The target is an ArsR family transcriptional regulator from Archaea, possibly a single domain of it.

Target sequence: MSGGEILSTLLASEVRGDLLILFHKNPGLIDTVDGIARRIGRTTITVISDLRELLQLGLLKQKRIGASEVVFLDRARDREILESVANHLKTVQIGVAK

Starting nanobody, numbered sequentially along the chain: QVQLQESGGGLVQAGSSLRLACAATGSDFIILSMGWYRQAPGKQRGMVAIIRLSGSLDYADSVKGRFTISRDNAKNTVYLQMNSLKPEDTATYYCHAVSSSGSYVPGGQKDYWGQGTQVTVSS

Modelled complex:
């Protein structure tokens, strides 16, 4: 997936933006999908598709702890994603100046 | 509330294939993972295959390369394609799901089990 495609995925919704802010301000956060929704002032049903997309991108990971499923940030994958987006923005800025 | 309905079990010869299906029905639920466990007489119930919210998959080592889990999100249904069946695969296969009610409360996630479907593989 290119940096441009990643950027489009990250900017697809306001909810996705809220999730990105939450996990970057709290990089050690581990919580259920319900707890994550509550932390950003939303319901689980309104966030689940955006969480699924961030999980598919690999930015977030899911694991079982006891009877619960929890979600957390993959710090290494997050760094890779941010680098790819930053590199894309540099090429777009150069292209636009032409 | 989630109800899990299994189908597709039966008696087959070694080397044959079977396809199990599990449909999740009910109201006000969000599926976080679904999959299959199996239990043979005198043994503990063990994981066979799980598909998670992202689509990531886990398999027991004993079934890797022979079994494939897949999902139809529109129907809340998972399938287990079981190829190259061995007598050691003989067990009751149980569908399992973890779901959220959509609200944050203590115990807001629950797991559910199907009734089980028998798979018997003769040599």
């Amino acid at each position: 997936m290119s940096g441009g495609e990643i950027l489009s995925t990250l900017l697809a919704s306001e909810v996705r933006g809220d999730l990105l802010i939450l996990f970057h301000k709290n990089p050690g956060l581990i919580d259920t999908v319900d707890g994550i929704a509550r932390r950003i002032g939303r319901t689980t049903i309104t966030v689940i598709s955006d969480l699924r997309e961030l999980l598919q991108l690999g930015l977030l990971k899911q694991k079982r702890i006891g009877a619960s499923e929890v979600v957390f940030l993959d710090r290494a994958r997050d760094r890779e994603i941010l680098e790819s987006v930053a590199n894309h923005l540099k090429t777009v800025q150069i292209g636009v100046a032409k | 509330q989630v109800q899990l309905q299994e189908s597709g079990g039966g008696l087959v010869q070694a080397g044959s294939s079977l396809r199990l299906a599990c449909a999740a029905t009910g109201s006000d639920f969000i599926i976080l993972s679904m999959g299959w466990y199996r239990q043979a007489p005198g043994k503990q119930r063990g994981m066979v295959a799980i598909i998670r919210l992202s689509g990531s998959l886990d398999y027991a080592d004993s079934v890797k390369g022979r079994f494939t889990i897949s999902r139809d999100n529109a129907k809340n249904t998972v399938y287990l394609q079981m190829n190259s069946l061995k007598p050691e695969d003989t067990a009751t296969y149980y569908c399992h799901a973890v779901s959220s009610s959509g609200s944050y409360v203590p115990g807001g996630q629950k797991d559910y089990w199907g009734q089980g479907t028998q798979v018997t593989v003769s040599s």

Every structure and binding outcome here is computed from models rather than measured.

The first trial makes R52N in the binder's CDR2, where the arginine rests against target Q62. With R52N installed, the binder is predicted to perform about as well as the starting design, which remains the reference. Asparagine keeps the contact, suggesting that it needs neither arginine's length nor its charge.

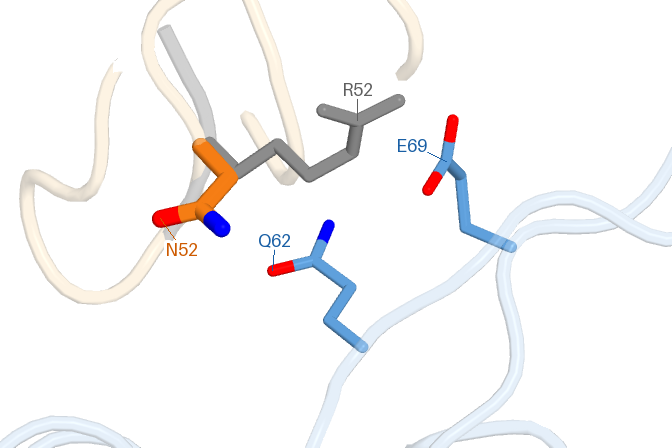
R52N beside target Q62 and E69, with the old side chain in gray, the new in orange and target residues in blue. The close-ups each come from a single predicted structure, whose polar contacts are dashed; some don't hold up in repeat predictions, and the text doesn't count them.

The next trial is R52G/L53G/S54A/V98R. In CDR2, R52 touches target Q62, L53 lies against the target's helical I48, R52 and L55, and S54 meets target L55 and Q56; V98 in CDR3 touches target E69. With these substitutions, the binder appears in the model to bind far less tightly. No reliable pose emerges. Stripping away the leucine's hydrophobic surface is a plausible cause, though not an isolated one.

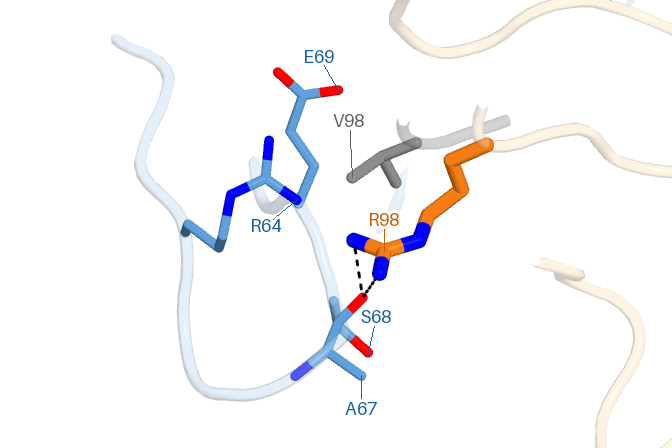
V98R near target R64, A67, S68 and E69.

In I30V/S100T/G102W/Q109R, CDR1 residue I30 starts against target I45 and I48. In CDR3, S100 hydrogen-bonds to target D34, G102 grazes target D34 and T44, and Q109 bonds to the target's E69 backbone. Predicted binding goes down sharply. The model cannot place the binder with confidence; the larger CDR3 side chains may crowd the interface.

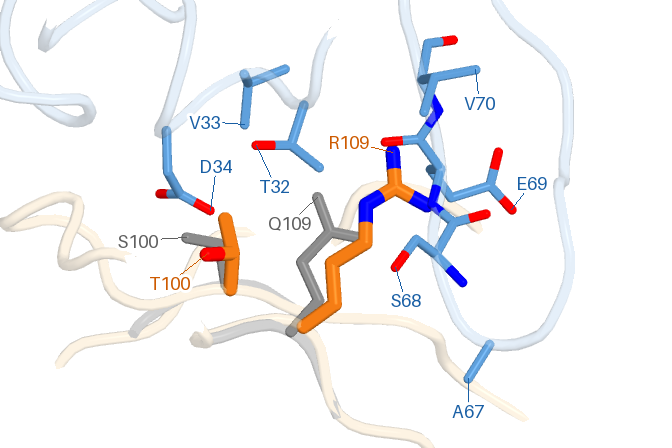
Q109R and S100T, overlaid on the reference pose, near target T32, D34 and E69.

S103P alters a CDR3 serine that only brushes target D34. The binder is now expected to bind less readily. Proline makes no lasting contact, and neighboring Y104 loses target R38. By restricting the backbone, proline probably shifts the tyrosine.

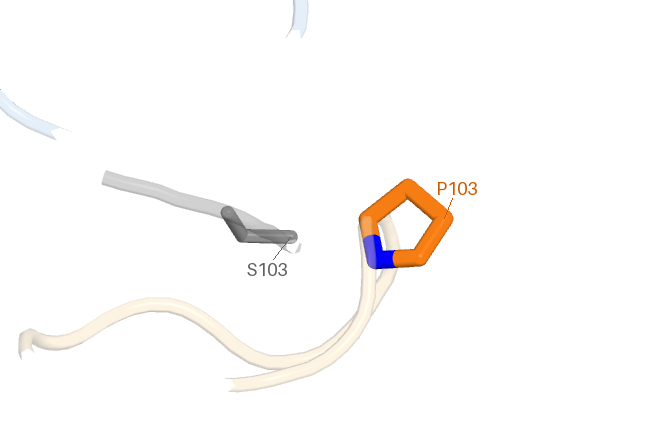
S103P, with the old binder overlaid on the new pose and no target residue close enough to draw.

The binder is next changed by S54A alone, at the CDR2 serine touching target L55 and Q56. What follows for predicted binding is enhancement, and this variant becomes the reference. Alanine touches the same residues. A methyl group likely suits the leucine's nonpolar surface better than a hydroxyl, which is costly to strip of water.

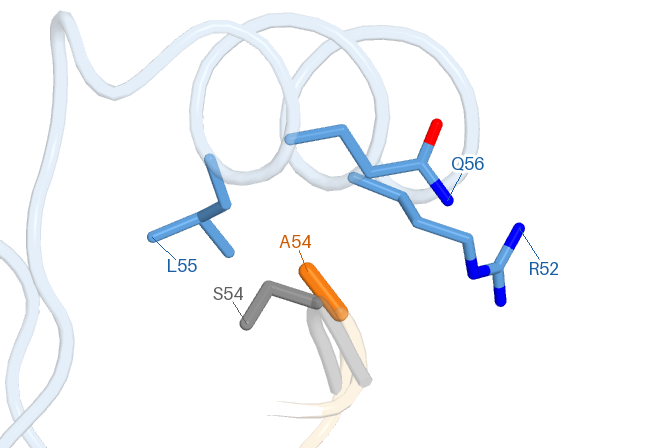
S54A beside target R52, L55 and Q56.

R52K/L53Y/S100K/G102A follows. Binder R52 now forms a salt bridge with target E69, L53 lies on the helix while its backbone bonds to target Q62, S100 bonds to target D34, and G102 skims the surface. With these installed, the binder is predicted to be far inferior. Its pose is uncertain, and tyrosine or lysine may be too large for the sites of L53 and S100.

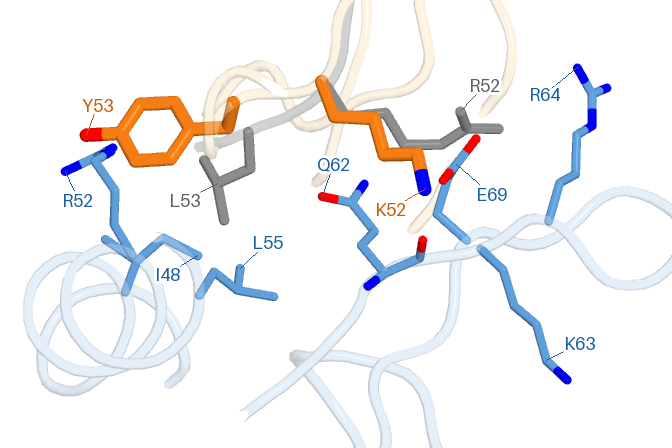
L53Y and R52K, overlaid on the reference pose, near target I48, L55, Q62 and E69.

L32F/R52F/L53G changes those CDR2 residues again, along with CDR1's L32, which touches target V33 and E69 and bonds through its backbone to target Q62. The modelled binder appears to bind much less tightly. No dependable complex results. Both leucines flank target Q62, so enlarging one and truncating the other could spoil the fit.

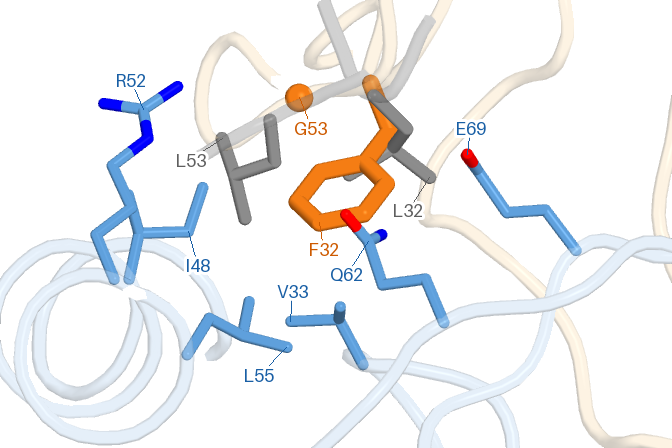
L32F and L53G near target V33, I48, L55 and Q62.

In S33T/V105I/D111N, CDR1's S33 hydrogen-bonds to target E69, while CDR3's V105 and D111 have no steady partner in the reference. Predicted binding goes up, and the reference takes on all three. T33 bonds to both target Q62 and E69, and N111 to the backbone of target A67. I105 makes no steady contact, and binder R52 loses its salt bridge. The new hydrogen bonds may explain the gain, though credit cannot be divided.

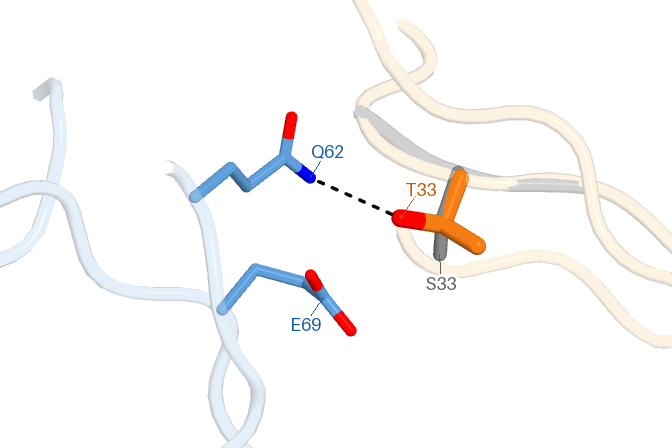
S33T beside target Q62 and E69.

I30Q/S100H/S101K/N111Y replaces I30, which lies against target T44, I45 and I48, the serines bonding to or brushing target D34, and the asparagine at target A67. The binder is now expected to bind far less readily. The prediction settles on no trustworthy pose. Polar glutamine on a largely hydrophobic patch is one possible liability, and extra bulk near target D34 another.

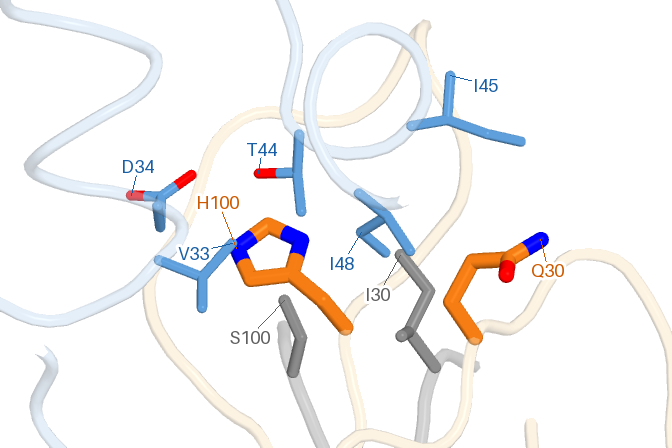
S100H and I30Q near target D34, T44, I45 and I48.

The binder is then changed by R52Q/G102Y/Q109N. R52 touches target Q62, G102 is barely engaged, and Q109 spans target T32, S68 and E69. What follows in the prediction is impairment. Q52 gains a bond to the target's Q62 backbone and Y102 reaches target I45. N109 keeps its backbone hydrogen bond but packs only against target S68, and L32 loses target V33. The lost packing may outweigh the additions.

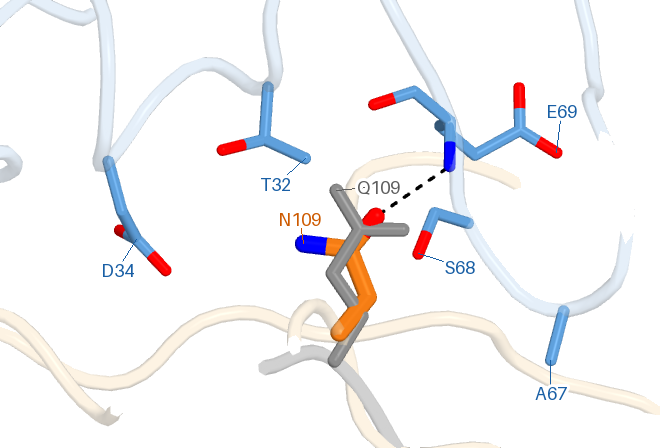
Q109N near target T32, S68 and E69.

D28I/I30L/L57T/N111H combines changes at D28 in CDR1 and L57 in CDR2, neither in steady contact, with changes at I30 on its helical patch and N111 at target A67. With these installed, the binder is predicted to be superior, and it becomes the reference. L30 touches only target I48, while neighboring F29 takes up target T44 and I45. H111 keeps the backbone bond and also rests against target A67; I28 and T57 remain unengaged. Recruiting the phenylalanine and adding the histidine ring could both contribute.

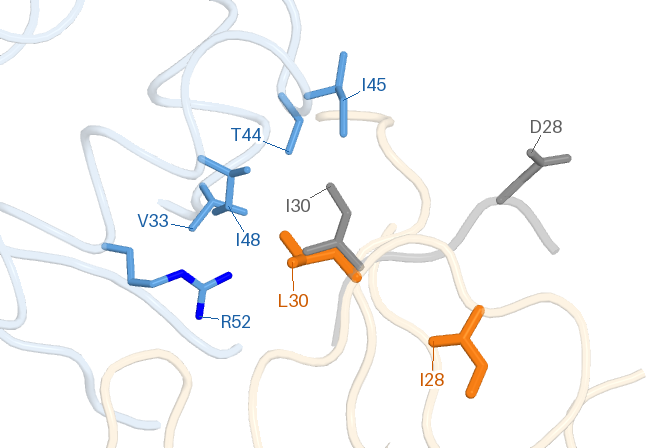
I30L and D28I near target T44, I45 and I48.

L32V shortens the leucine that touches target V33 and E69. With L32V, the binder appears in the model to bind less tightly. Valine keeps the same partners, but L30 moves from target I48 to T44, and F29 loses that threonine. S101 gains hydrogen bonds to target D34, evidently too little to compensate. Leucine's shape probably helps seat the rest of CDR1.

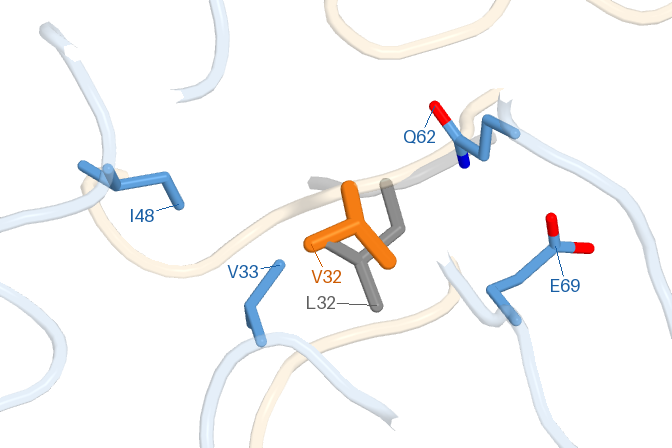
L32V near target V33, I48, Q62 and E69.

In T33S/R52G/A54D/Y104R, T33 starts bonded to target Q62 and E69, R52 touches target Q62, A54 touches target L55, and Y104 lies against target D34 and R38, hydrogen-bonding to the latter. Predicted binding drops steeply. S33 loses the bond to target Q62, G52 hardly reaches it, and L53 leaves target I48. R104 disengages, perhaps repelled by target R38. New contacts, including bonds between D54 and target Q62, do not make up the loss.

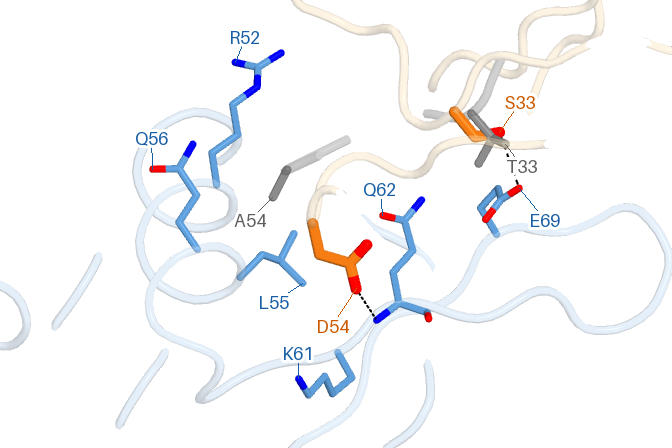
A54D and T33S near target L55, Q56, Q62 and E69.

H111D restores the starting residue in place of the histidine at target A67. The binder is now expected to bind much less readily. Aspartate forms a salt bridge with target R64 but gives up both the bond and the packing at A67, and L32 loses target E69. A salt bridge, presumably weakened by surrounding water, seems a poor trade for the ring's fit.

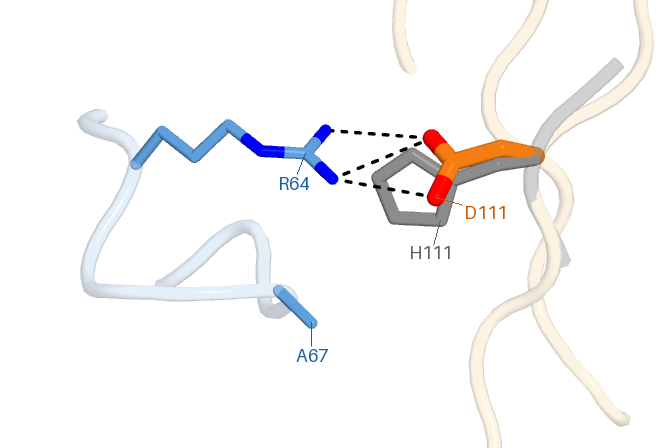
H111D beside target R64 and A67.

The binder is changed by F29I/L32S/R52N/V98R, replacing residues that touch target T44 and I45, V33 and E69, Q62, and E69, respectively. What follows is a large predicted impairment. The binding mode becomes uncertain. R52N was tolerated alone earlier, so suspicion falls on the loss of hydrophobic bulk in CDR1 or the arginine at 98.

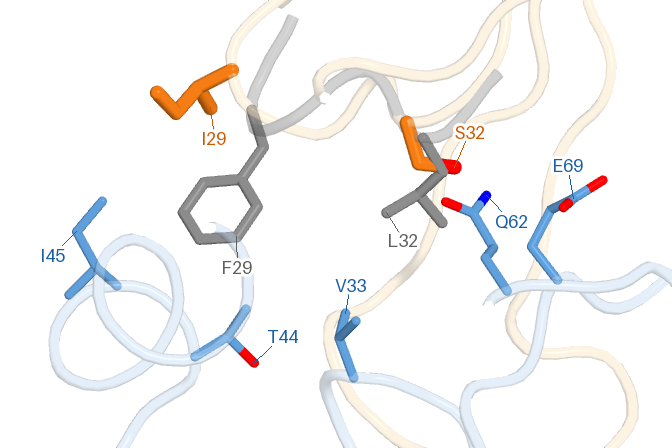
F29I and L32S, overlaid on the reference pose, near target V33, T44, I45 and E69.

A54D/Y104P/H111D alters the binder's contacts with target L55, with D34 and R38, and with A67. With these installed, the binder is predicted to be greatly inferior. D54 still touches target L55, but P104 only grazes target R38, D111 has no steady partner, and F29 loses target T44. H111D was very costly alone, so the share of the others is unclear.

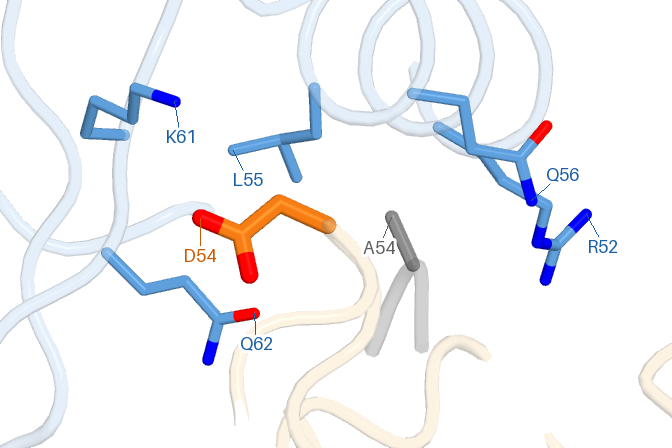
A54D near target R52, L55, Q56 and Q62.

L30I/A54T/S100M changes L30 at target I48, A54 at target L55, and the serine bonded to target D34. The modelled binder appears to bind far less tightly. No convincing pose is found. Methionine lacks serine's hydroxyl, which may matter, although the other substitutions could share the blame.

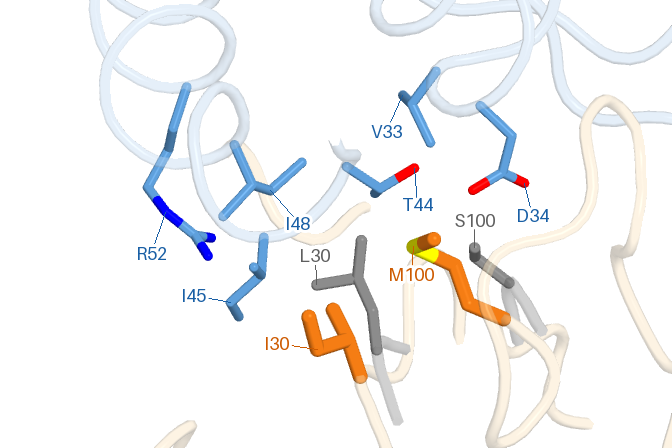
S100M and L30I, overlaid on the reference pose, near target D34, I45 and I48.

The best design overall carries D28I/I30L/S33T/S54A/L57T/V105I/D111H. It is predicted to bind far better than the start, with a confidently modelled interface.

Final sequence: QVQLQESGGGLVQAGSSLRLACAATGSIFLILTMGWYRQAPGKQRGMVAIIRLAGSTDYADSVKGRFTISRDNAKNTVYLQMNSLKPEDTATYYCHAVSSSGSYIPGGQKHYWGQGTQVTVSS

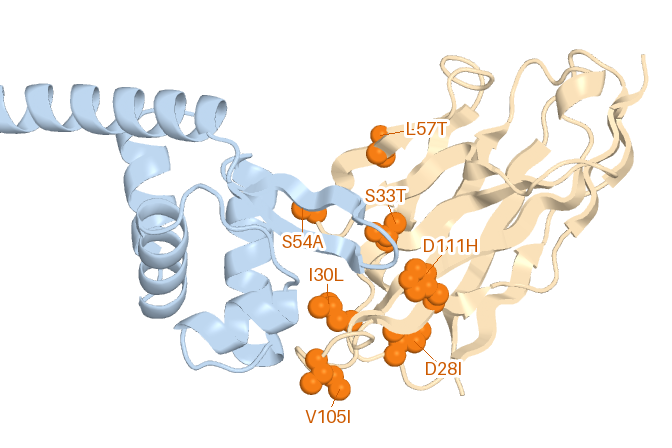
The final complex, with the target in pale blue, the binder in pale orange and side chains that differ from the start as orange spheres.

The predictions favor nonpolar side chains on the target's helices: binder F29 at T44 and I45, L30 at I48, L32 at V33, L53 at I48 and L55, and a small alanine at binder position 54 beside L55.

Along the target's strands and adjoining loop, they favor hydrogen bonds backed by packing. Binder T33 bonds to target Q62 and E69, the backbones of L32 and L53 hold Q62, V98 and Q109 meet E69, and H111 fits A67. Binder S100 and Y104 supply hydroxyls to target D34 and R38, while binder position 52 tolerates asparagine.

Single substitutions argue against valine at 32, proline at 103 and aspartate at 111, despite its salt bridge. Combined substitutions caution, less firmly, against replacing L53, Y104 or Q109, enlarging S100, or putting arginine at 98.